Nanobody mutations at the surface of a Roadblock/LAMTOR2 domain

The target is a Roadblock/LAMTOR2 domain-containing protein from an Armatimonadota bacterium. The site comprises a glycine-rich strand, the loop after it and neighbouring helices.

Target sequence: MDSQDVDPREMIRRLRELALTVSPAEVGVPDDAGIWAVVMEIEVSGETATLVGMADGTASLYISSGGGIIGGGDHEVVRAAAQGLVEVAQRADTAAAEPVPDDLPYPAAGSVRFYFRSGALTTTAEVTEEEVADPSHSLHDVFASGHRLLEKLRLAVESQQADDS

Starting nanobody: EVQLVESGGGLVQAGGSLRLSCAASGFTVKNKDAYWYRQAPGKEREWVAAIYSGGSIDYADSVKGRFTISRDNSKNTVYLQMNSLKPEDTAVYYCNVIQDLGGGLRAFYWGQGTQVTVSS

In silico complex, binder last:
């Protein structure tokens, strides 16, 4: 670990890398478990948003510019949305997902990249937003559920901002 | 757009003073935990000061009595007043704000840093 690198963009990159590579044992997940975490990444205006939803109801959102949200599963609405995302992914047809390349690729502009954490195995799929927005796409329900989790996270921040004003 | 921007760094003689500012936009610093950290070349990041949501304040031993953290809600800004500066205070200074969202959920924000250089 390079202790001289304090760039917030690099810090977010390391948090993202941890979410994609942490062993199941370190988070209390059996190696033979089904899908226990879903990562959905989208490119927005030159930045990458990395959403993580876990089976235990925790959620994270990382913005490549240096901010984010992290949390445990006691936020009832966020917990439910995170668990829902994982449950939807467990039912989705992910047969086209492939092993994760070593470079942990970001999505292309206009595309969505998913990572599926299933026991000790991690797989990934990249699709265009136009394709996955179609309800007939095999990952549509995962995409829609990921956006619901994003909405709940955004609302949590916005409601606290309004209370402070 | 959500950001934290640090300013007020620069070159100063030992014994001098600087005031760093950490201005927030897109969110408020009121009732949030705010921190200053610093990192010198070749060293690990070091915590410097905190002002907590309830208003309590804490400092690293190396800066107690010389540095003061404060918050001005009307300007949406956190400050670090640095007096009696020493060459060992030379570093990039970073501001960090943490927002409790309830249920163990937290939002966090980091600025890009401002350089402070203290010459003898």
């Amino acid at each position: 670990m390079d202790s001289q690198d304090v760039d917030p963009r690099e810090m977010i990159r390391r948090l993202r890398e941890l979410a994609l590579t942490v062993s199941p044992a370190e988070v209390g997940v059996p190696d033979d478990a089904g899908i226990w975490a879903v990562v959905m990444e989208i490119e927005v205006s030159g930045e990458t948003a990395t959403l993580v939803g876990m089976a235990d109801g925790t959620a994270s959102l990382y913005i490549s510019s240096g901010g984010g949200i992290i949390g445990g599963g006691d936020h009832e609405v966020v917990r439910a949305a995170a668990q829902g995302l994982v449950e939807v992914a467990q039912r989705a047809d992910t047969a086209a997902a492939e092993p994760v390349p070593d470079d942990l690729p970001y999505p292309a502009a206009g595309s969505v990249r998913f990572y599926f954490r299933s026991g000790a195995l991690t797989t990934t799929a990249e699709v265009t937003e136009e394709e996955v927005a179609d309800p007939s796409h095999s990952l549509h329900d995962v995409f829609a559920s990921g956006h619901r989790l994003l909405e709940k996270l955004r609302l949590a921040v916005e409601s606290q901002q309004a209370d402070d004003s | 757009e959500v950001q934290l921007v640090e300013s007020g760094g620069g070159l100063v003689q030992a014994g001098g003073s600087l005031r760093l500012s950490c201005a927030a936009s897109g969110f408020t610093v009121k009732n949030k935990d705010a921190y200053w950290y610093r990192q010198a070349p070749g060293k690990e990041r070091e915590w410097v000061a905190a002002i907590y949501s309830g208003g309590s304040i804490d400092y690293a031993d190396s800066v107690k009595g010389r540095f003061t953290i404060s918050r001005d809600n009307s300007k949406n800004t956190v400050y670090l007043q640095m007096n009696s500066l020493k060459p060992e205070d030379t570093a990039v200074y970073y501001c960090n704000v943490i927002q409790d969202l309830g249920g163990g959920l937290r939002a966090f924000y980091w600025g890009q840093g401002t350089q402070v250089t203290v010459s003898s």

All structures and outcomes here are computed predictions, untested by experiment. Numbering is sequential along each chain and follows no antibody scheme.

Initially, the binder's CDR3 pairs with the target strand through backbone hydrogen bonds, R106 with target I70 and F108 with target G68. Binder L101 and L105 rest on largely nonpolar patches, and the framework meets the target's N-terminal region.

Design 1. With F108W and Y109W, predicted binding is tighter. Residue 108 keeps its strand contacts, trades target I12 for M11 and L15, and adds a hydrogen bond to the target G66 backbone. Residue 109, previously peripheral, settles against target G67 and I69. The larger rings may cover the glycine-rich strand better. Both mutations are carried forward.

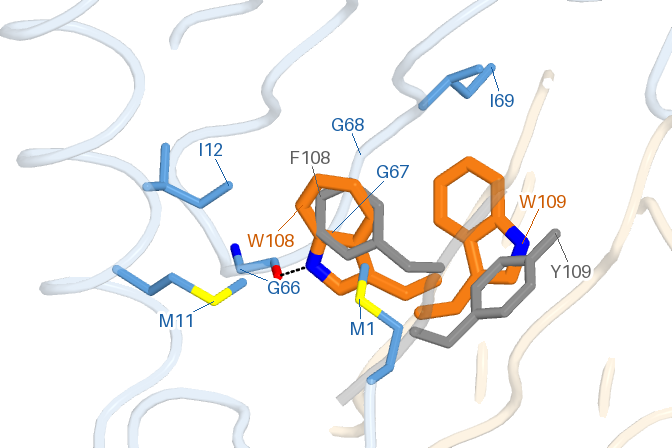
F108W and Y109W near target M11 and G66 to I69, with old side chains gray, new ones orange and target residues blue. Dashes in these pictures mark polar contacts in a single prediction; the discussion ignores those that don't recur across predictions.

Design 2. For R106K and A107K, the prediction is a large setback. R106 had paired with target I70, while A107 grazed target G68 and I69. The mutant cannot be placed reliably, so no new contacts explain the loss.

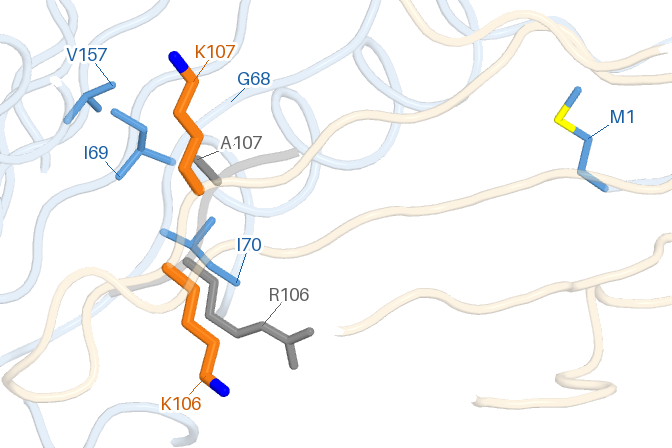
R106K and A107K beside target G68, I69 and I70.

Design 3. D100I with R106F is predicted to be far worse. The original residues made backbone hydrogen bonds to target Q160 and I70, respectively. No dependable arrangement emerges, and either mutation could be responsible.

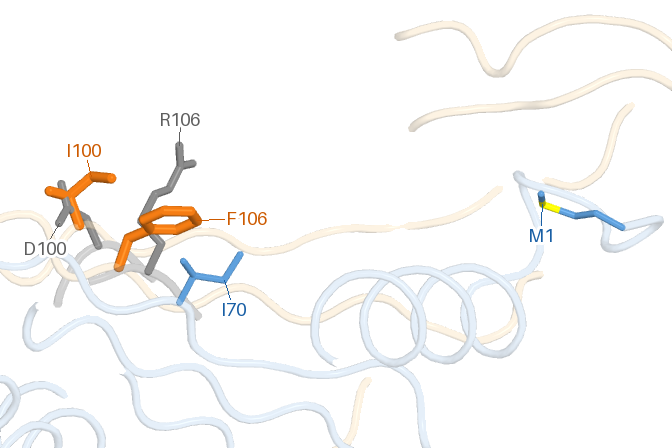
D100I and R106F with target M1 and I70.

Design 4. N31R with R106Y probably impairs binding, as modelled. Residue 31 still only brushes target D164, and residue 106 keeps its backbone bond to target I70, leaving the decline unexplained.

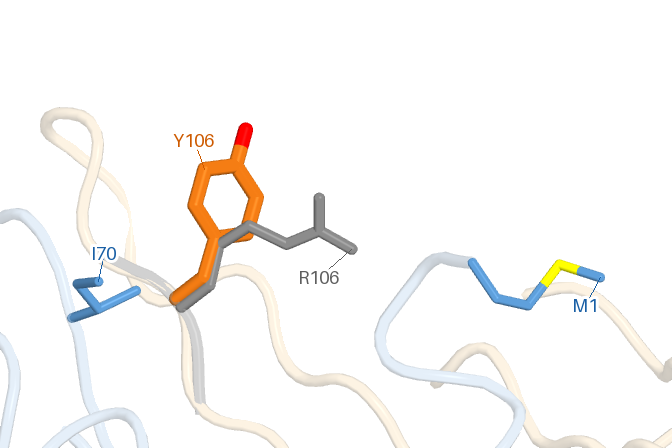
R106Y beside target M1 and I70.

Design 5. Introduced into the running best, K32H and R106I produce a predicted gain in binding. H32 rests against target Q160, which the lysine scarcely reached, and I106 preserves the bond to target I70. A β-branched side chain may favor the extended backbone needed for strand pairing, though its effect is not isolated. Both mutations are kept.

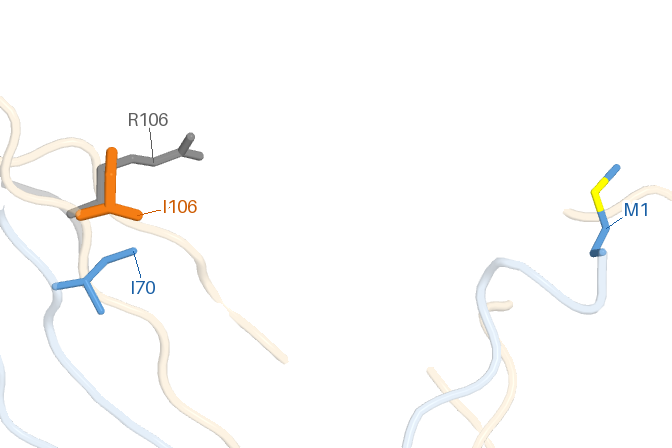
R106I beside target M1 and I70.

Design 6. If T28Y, I98V, D100N and G104D are introduced, binding is expected to improve. Where glycine made little contact, D104 lies along target G71 to D74 and hydrogen-bonds to the backbone of G72, G73 and D74. These bonds may outweigh the like charge of target D74. Residue 28 loses its packing on target Q161 and D164, V98 and N100 make no steady contact, and binder F27 and Q99 newly engage target V157. All four mutations join the running best.

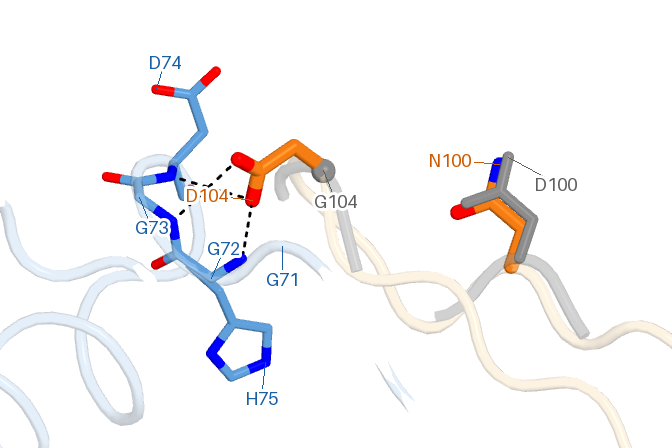
G104D and D100N with the target loop from G71 to H75.

Design 7. With Y28H, L101I, W108V and W109F, predicted binding is much looser, and the complex has no reliable geometry. Valine probably cannot replace the reach of W108 across target L15, Y62 and the strand, but three other mutations cloud the cause.

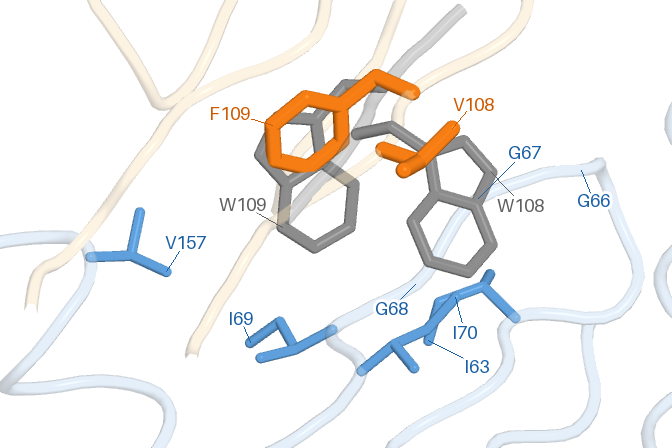
W108V and W109F near target G66 to I70 and V157.

Design 8. Y28N and W108Y amount to a major predicted setback. Y108 retains backbone pairing with target G68 but loses target L15, Y62, G67 and I69, along with the bond to G66. New bonds from binder N28 and N31 to the target's tail do not compensate, suggesting that covering the strand matters more.

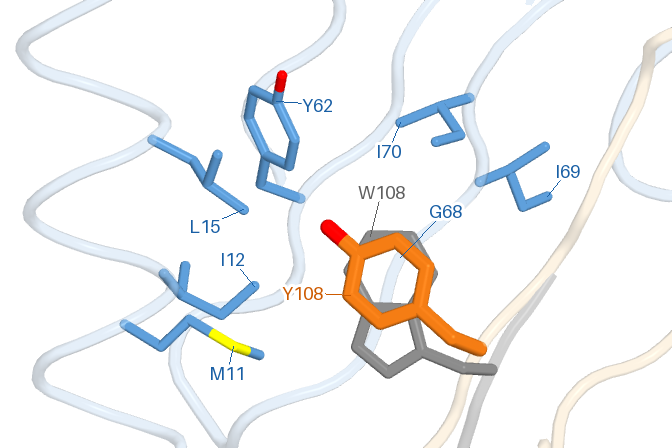
W108Y among target M11, L15, Y62 and G68 to I70.

Design 9. For G26P and L105E, the computed result is far worse, with no trustworthy placement. G26 was marginal to the interface, whereas L105 nestled among target I69, H75, V78 and L153. Burying a carboxylate in that mostly hydrophobic pocket is probably costly, although proline could also distort CDR1.

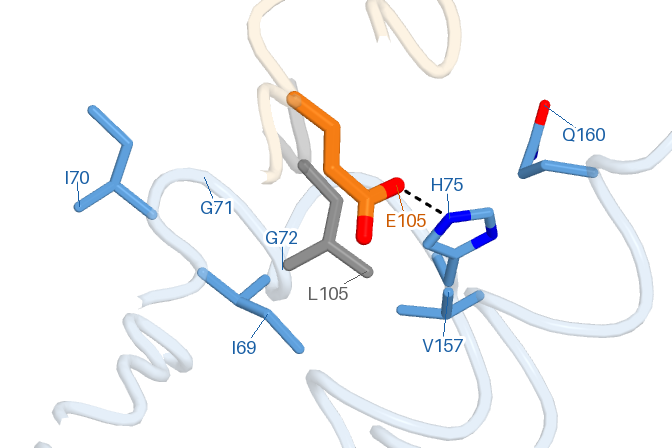
L105E near target I69 to G72 and H75.

Design 10. N31Y with W109L probably impairs modelled binding severely. Residue 31 stays peripheral, while L109 loses the tryptophan's hold on target G67, I69 and V157. Leucine may be too small to bridge strand and helix. Binder F27 and Q99 also release target V157.

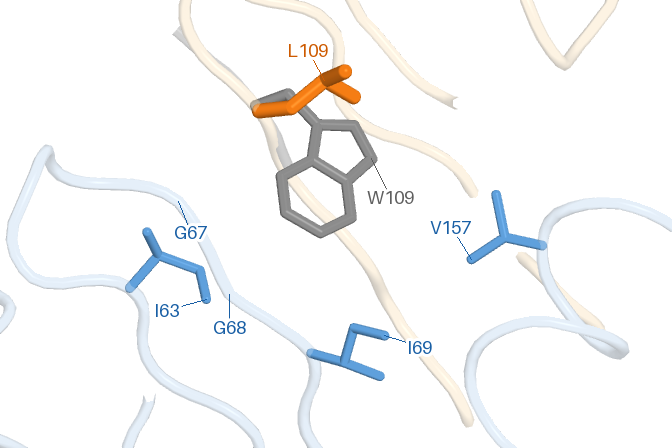
W109L near target G67, I69 and V157.

Design 11. Added to the running best, L101I and W109F produce a predicted loss in binding. I101 keeps target A156 and V157 and adds Q160. F109 retains only target V157, so lost packing on the strand is a plausible cause.

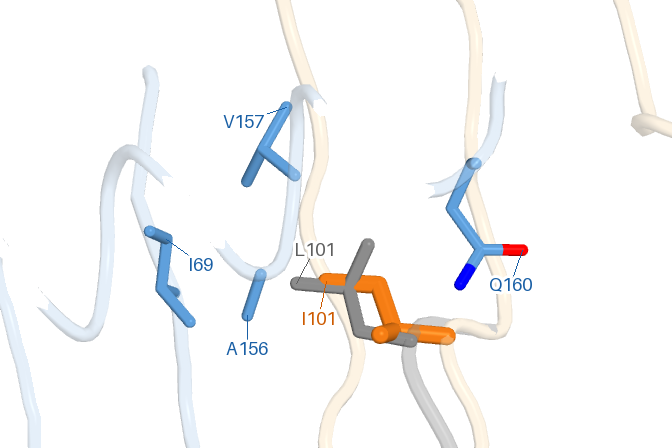
L101I beside target A156, V157 and Q160.

Design 12. If K30Q and L101I are introduced, binding is expected to stay about the same. Residue 30 loses its salt bridge to target D164, while I101 covers target A156 and V157 as leucine did. The bridge appears dispensable and isoleucine tolerated, which points to W109F in design 11. The running best is unchanged.

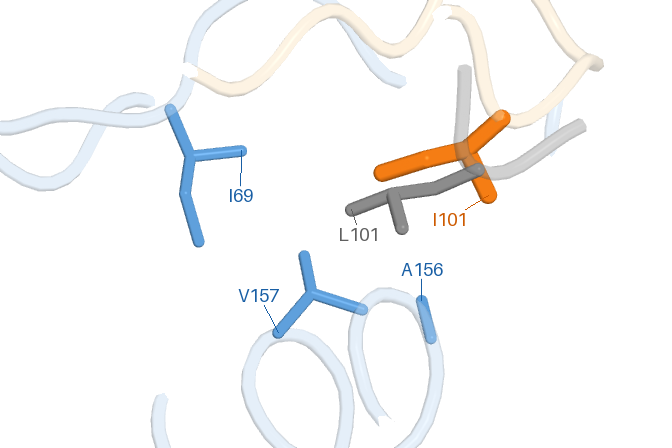
L101I with target I69, A156 and V157.

Design 13. With L101Y and W108Y, modelled binding is much looser, and no credible complex forms. Tyrosine might crowd target A156 and V157, where L101 sat, but W108Y also accompanied the decline in design 8.

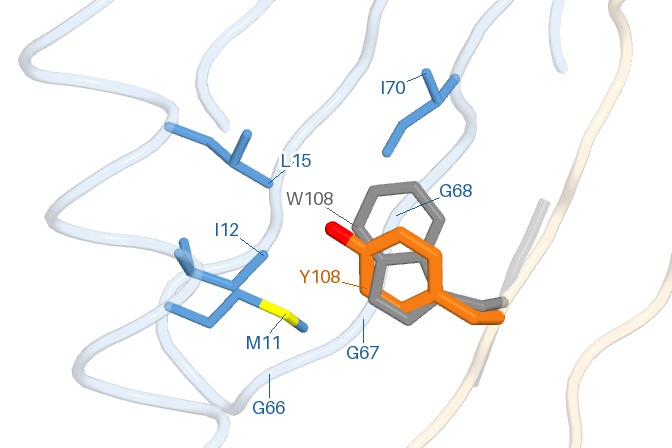
W108Y near target M11, L15 and G66 to G68.

Design 14. The reversions D104G and W108F give a large predicted setback. Glycine gives up the aspartate's hydrogen bonds to the target loop. Phenylalanine, which lacks the indole NH, loses the bond to target G66, as well as packing on L15, Y62, I69 and I70. Both losses may contribute.

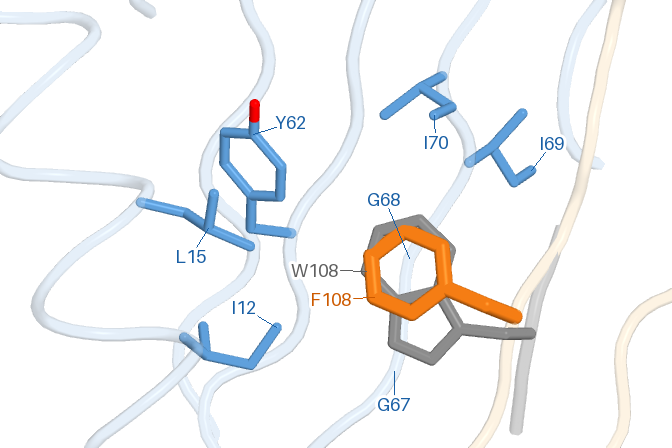
W108F among target I12, L15, Y62 and G67 to I70.

Design 15. N31Q with W109F is computed to be far worse. Residue 31 remains at the fringe, and F109 again loses target G67 and I69. Binder F27 and Q99 also let go of target V157. The pattern suggests that position 109 needs the larger ring.

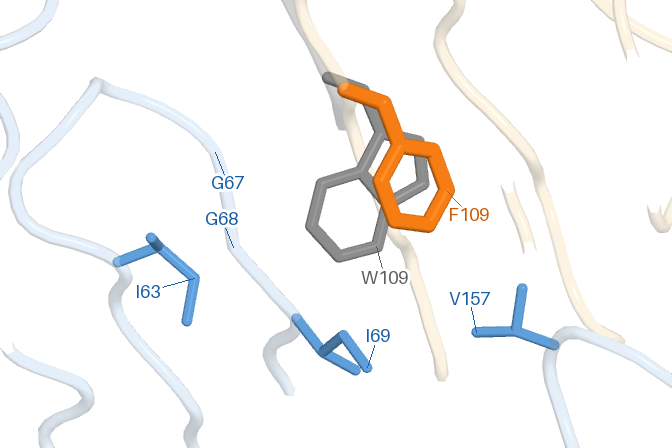
W109F near target G67, I69 and V157.

Design 16. F27I with D104M probably weakens binding in the prediction. I27 only skims target V157, where phenylalanine packed. M104 touches target D74 and bonds to it through its own backbone, but its side chain cannot reproduce the aspartate's bonds along the loop.

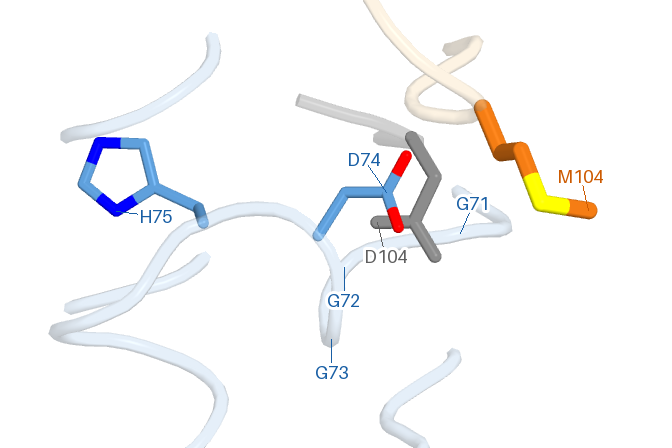
D104M beside target G71 to H75.

The overall best is design 6, predicted to bind far better than the start. It carries T28Y, K32H, I98V, D100N, G104D, R106I, F108W and Y109W.

Final sequence: EVQLVESGGGLVQAGGSLRLSCAASGFYVKNHDAYWYRQAPGKEREWVAAIYSGGSIDYADSVKGRFTISRDNSKNTVYLQMNSLKPEDTAVYYCNVVQNLGGDLIAWWWGQGTQVTVSS

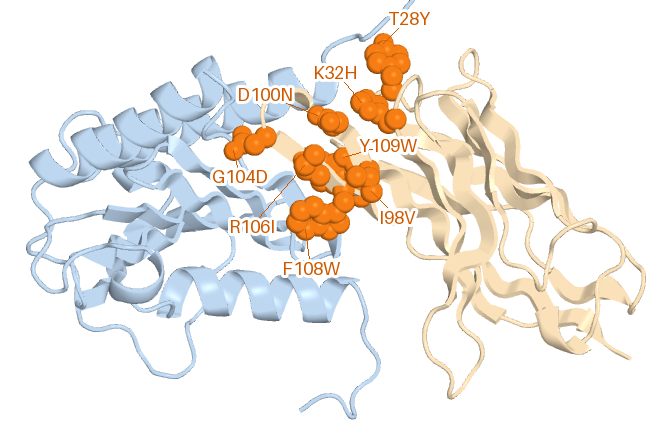
The final complex, with the target pale blue, the binder pale orange and mutated side chains as orange spheres.

The predictions favor a CDR3 that pairs its backbone with target G68 and I70 and covers that strand with large aromatic rings. Tryptophan is preferred at binder position 108, reaching target L15, Y62 and the G66 backbone, and at 109, spanning target G67, I69 and V157. They also favor aspartate at 104 to bond with the target loop, leucine at 105 for the hydrophobic pocket, isoleucine at 106, and leucine or isoleucine at 101. Binder F27 adds packing on target V157, while contacts with the target's acidic tail seem less important.

The predictions disfavor smaller side chains at 108 or 109, a negative charge at 105, glycine or methionine at 104, and lysine or aromatic residues at 106. Because every design combines mutations, each single-position preference remains an inference.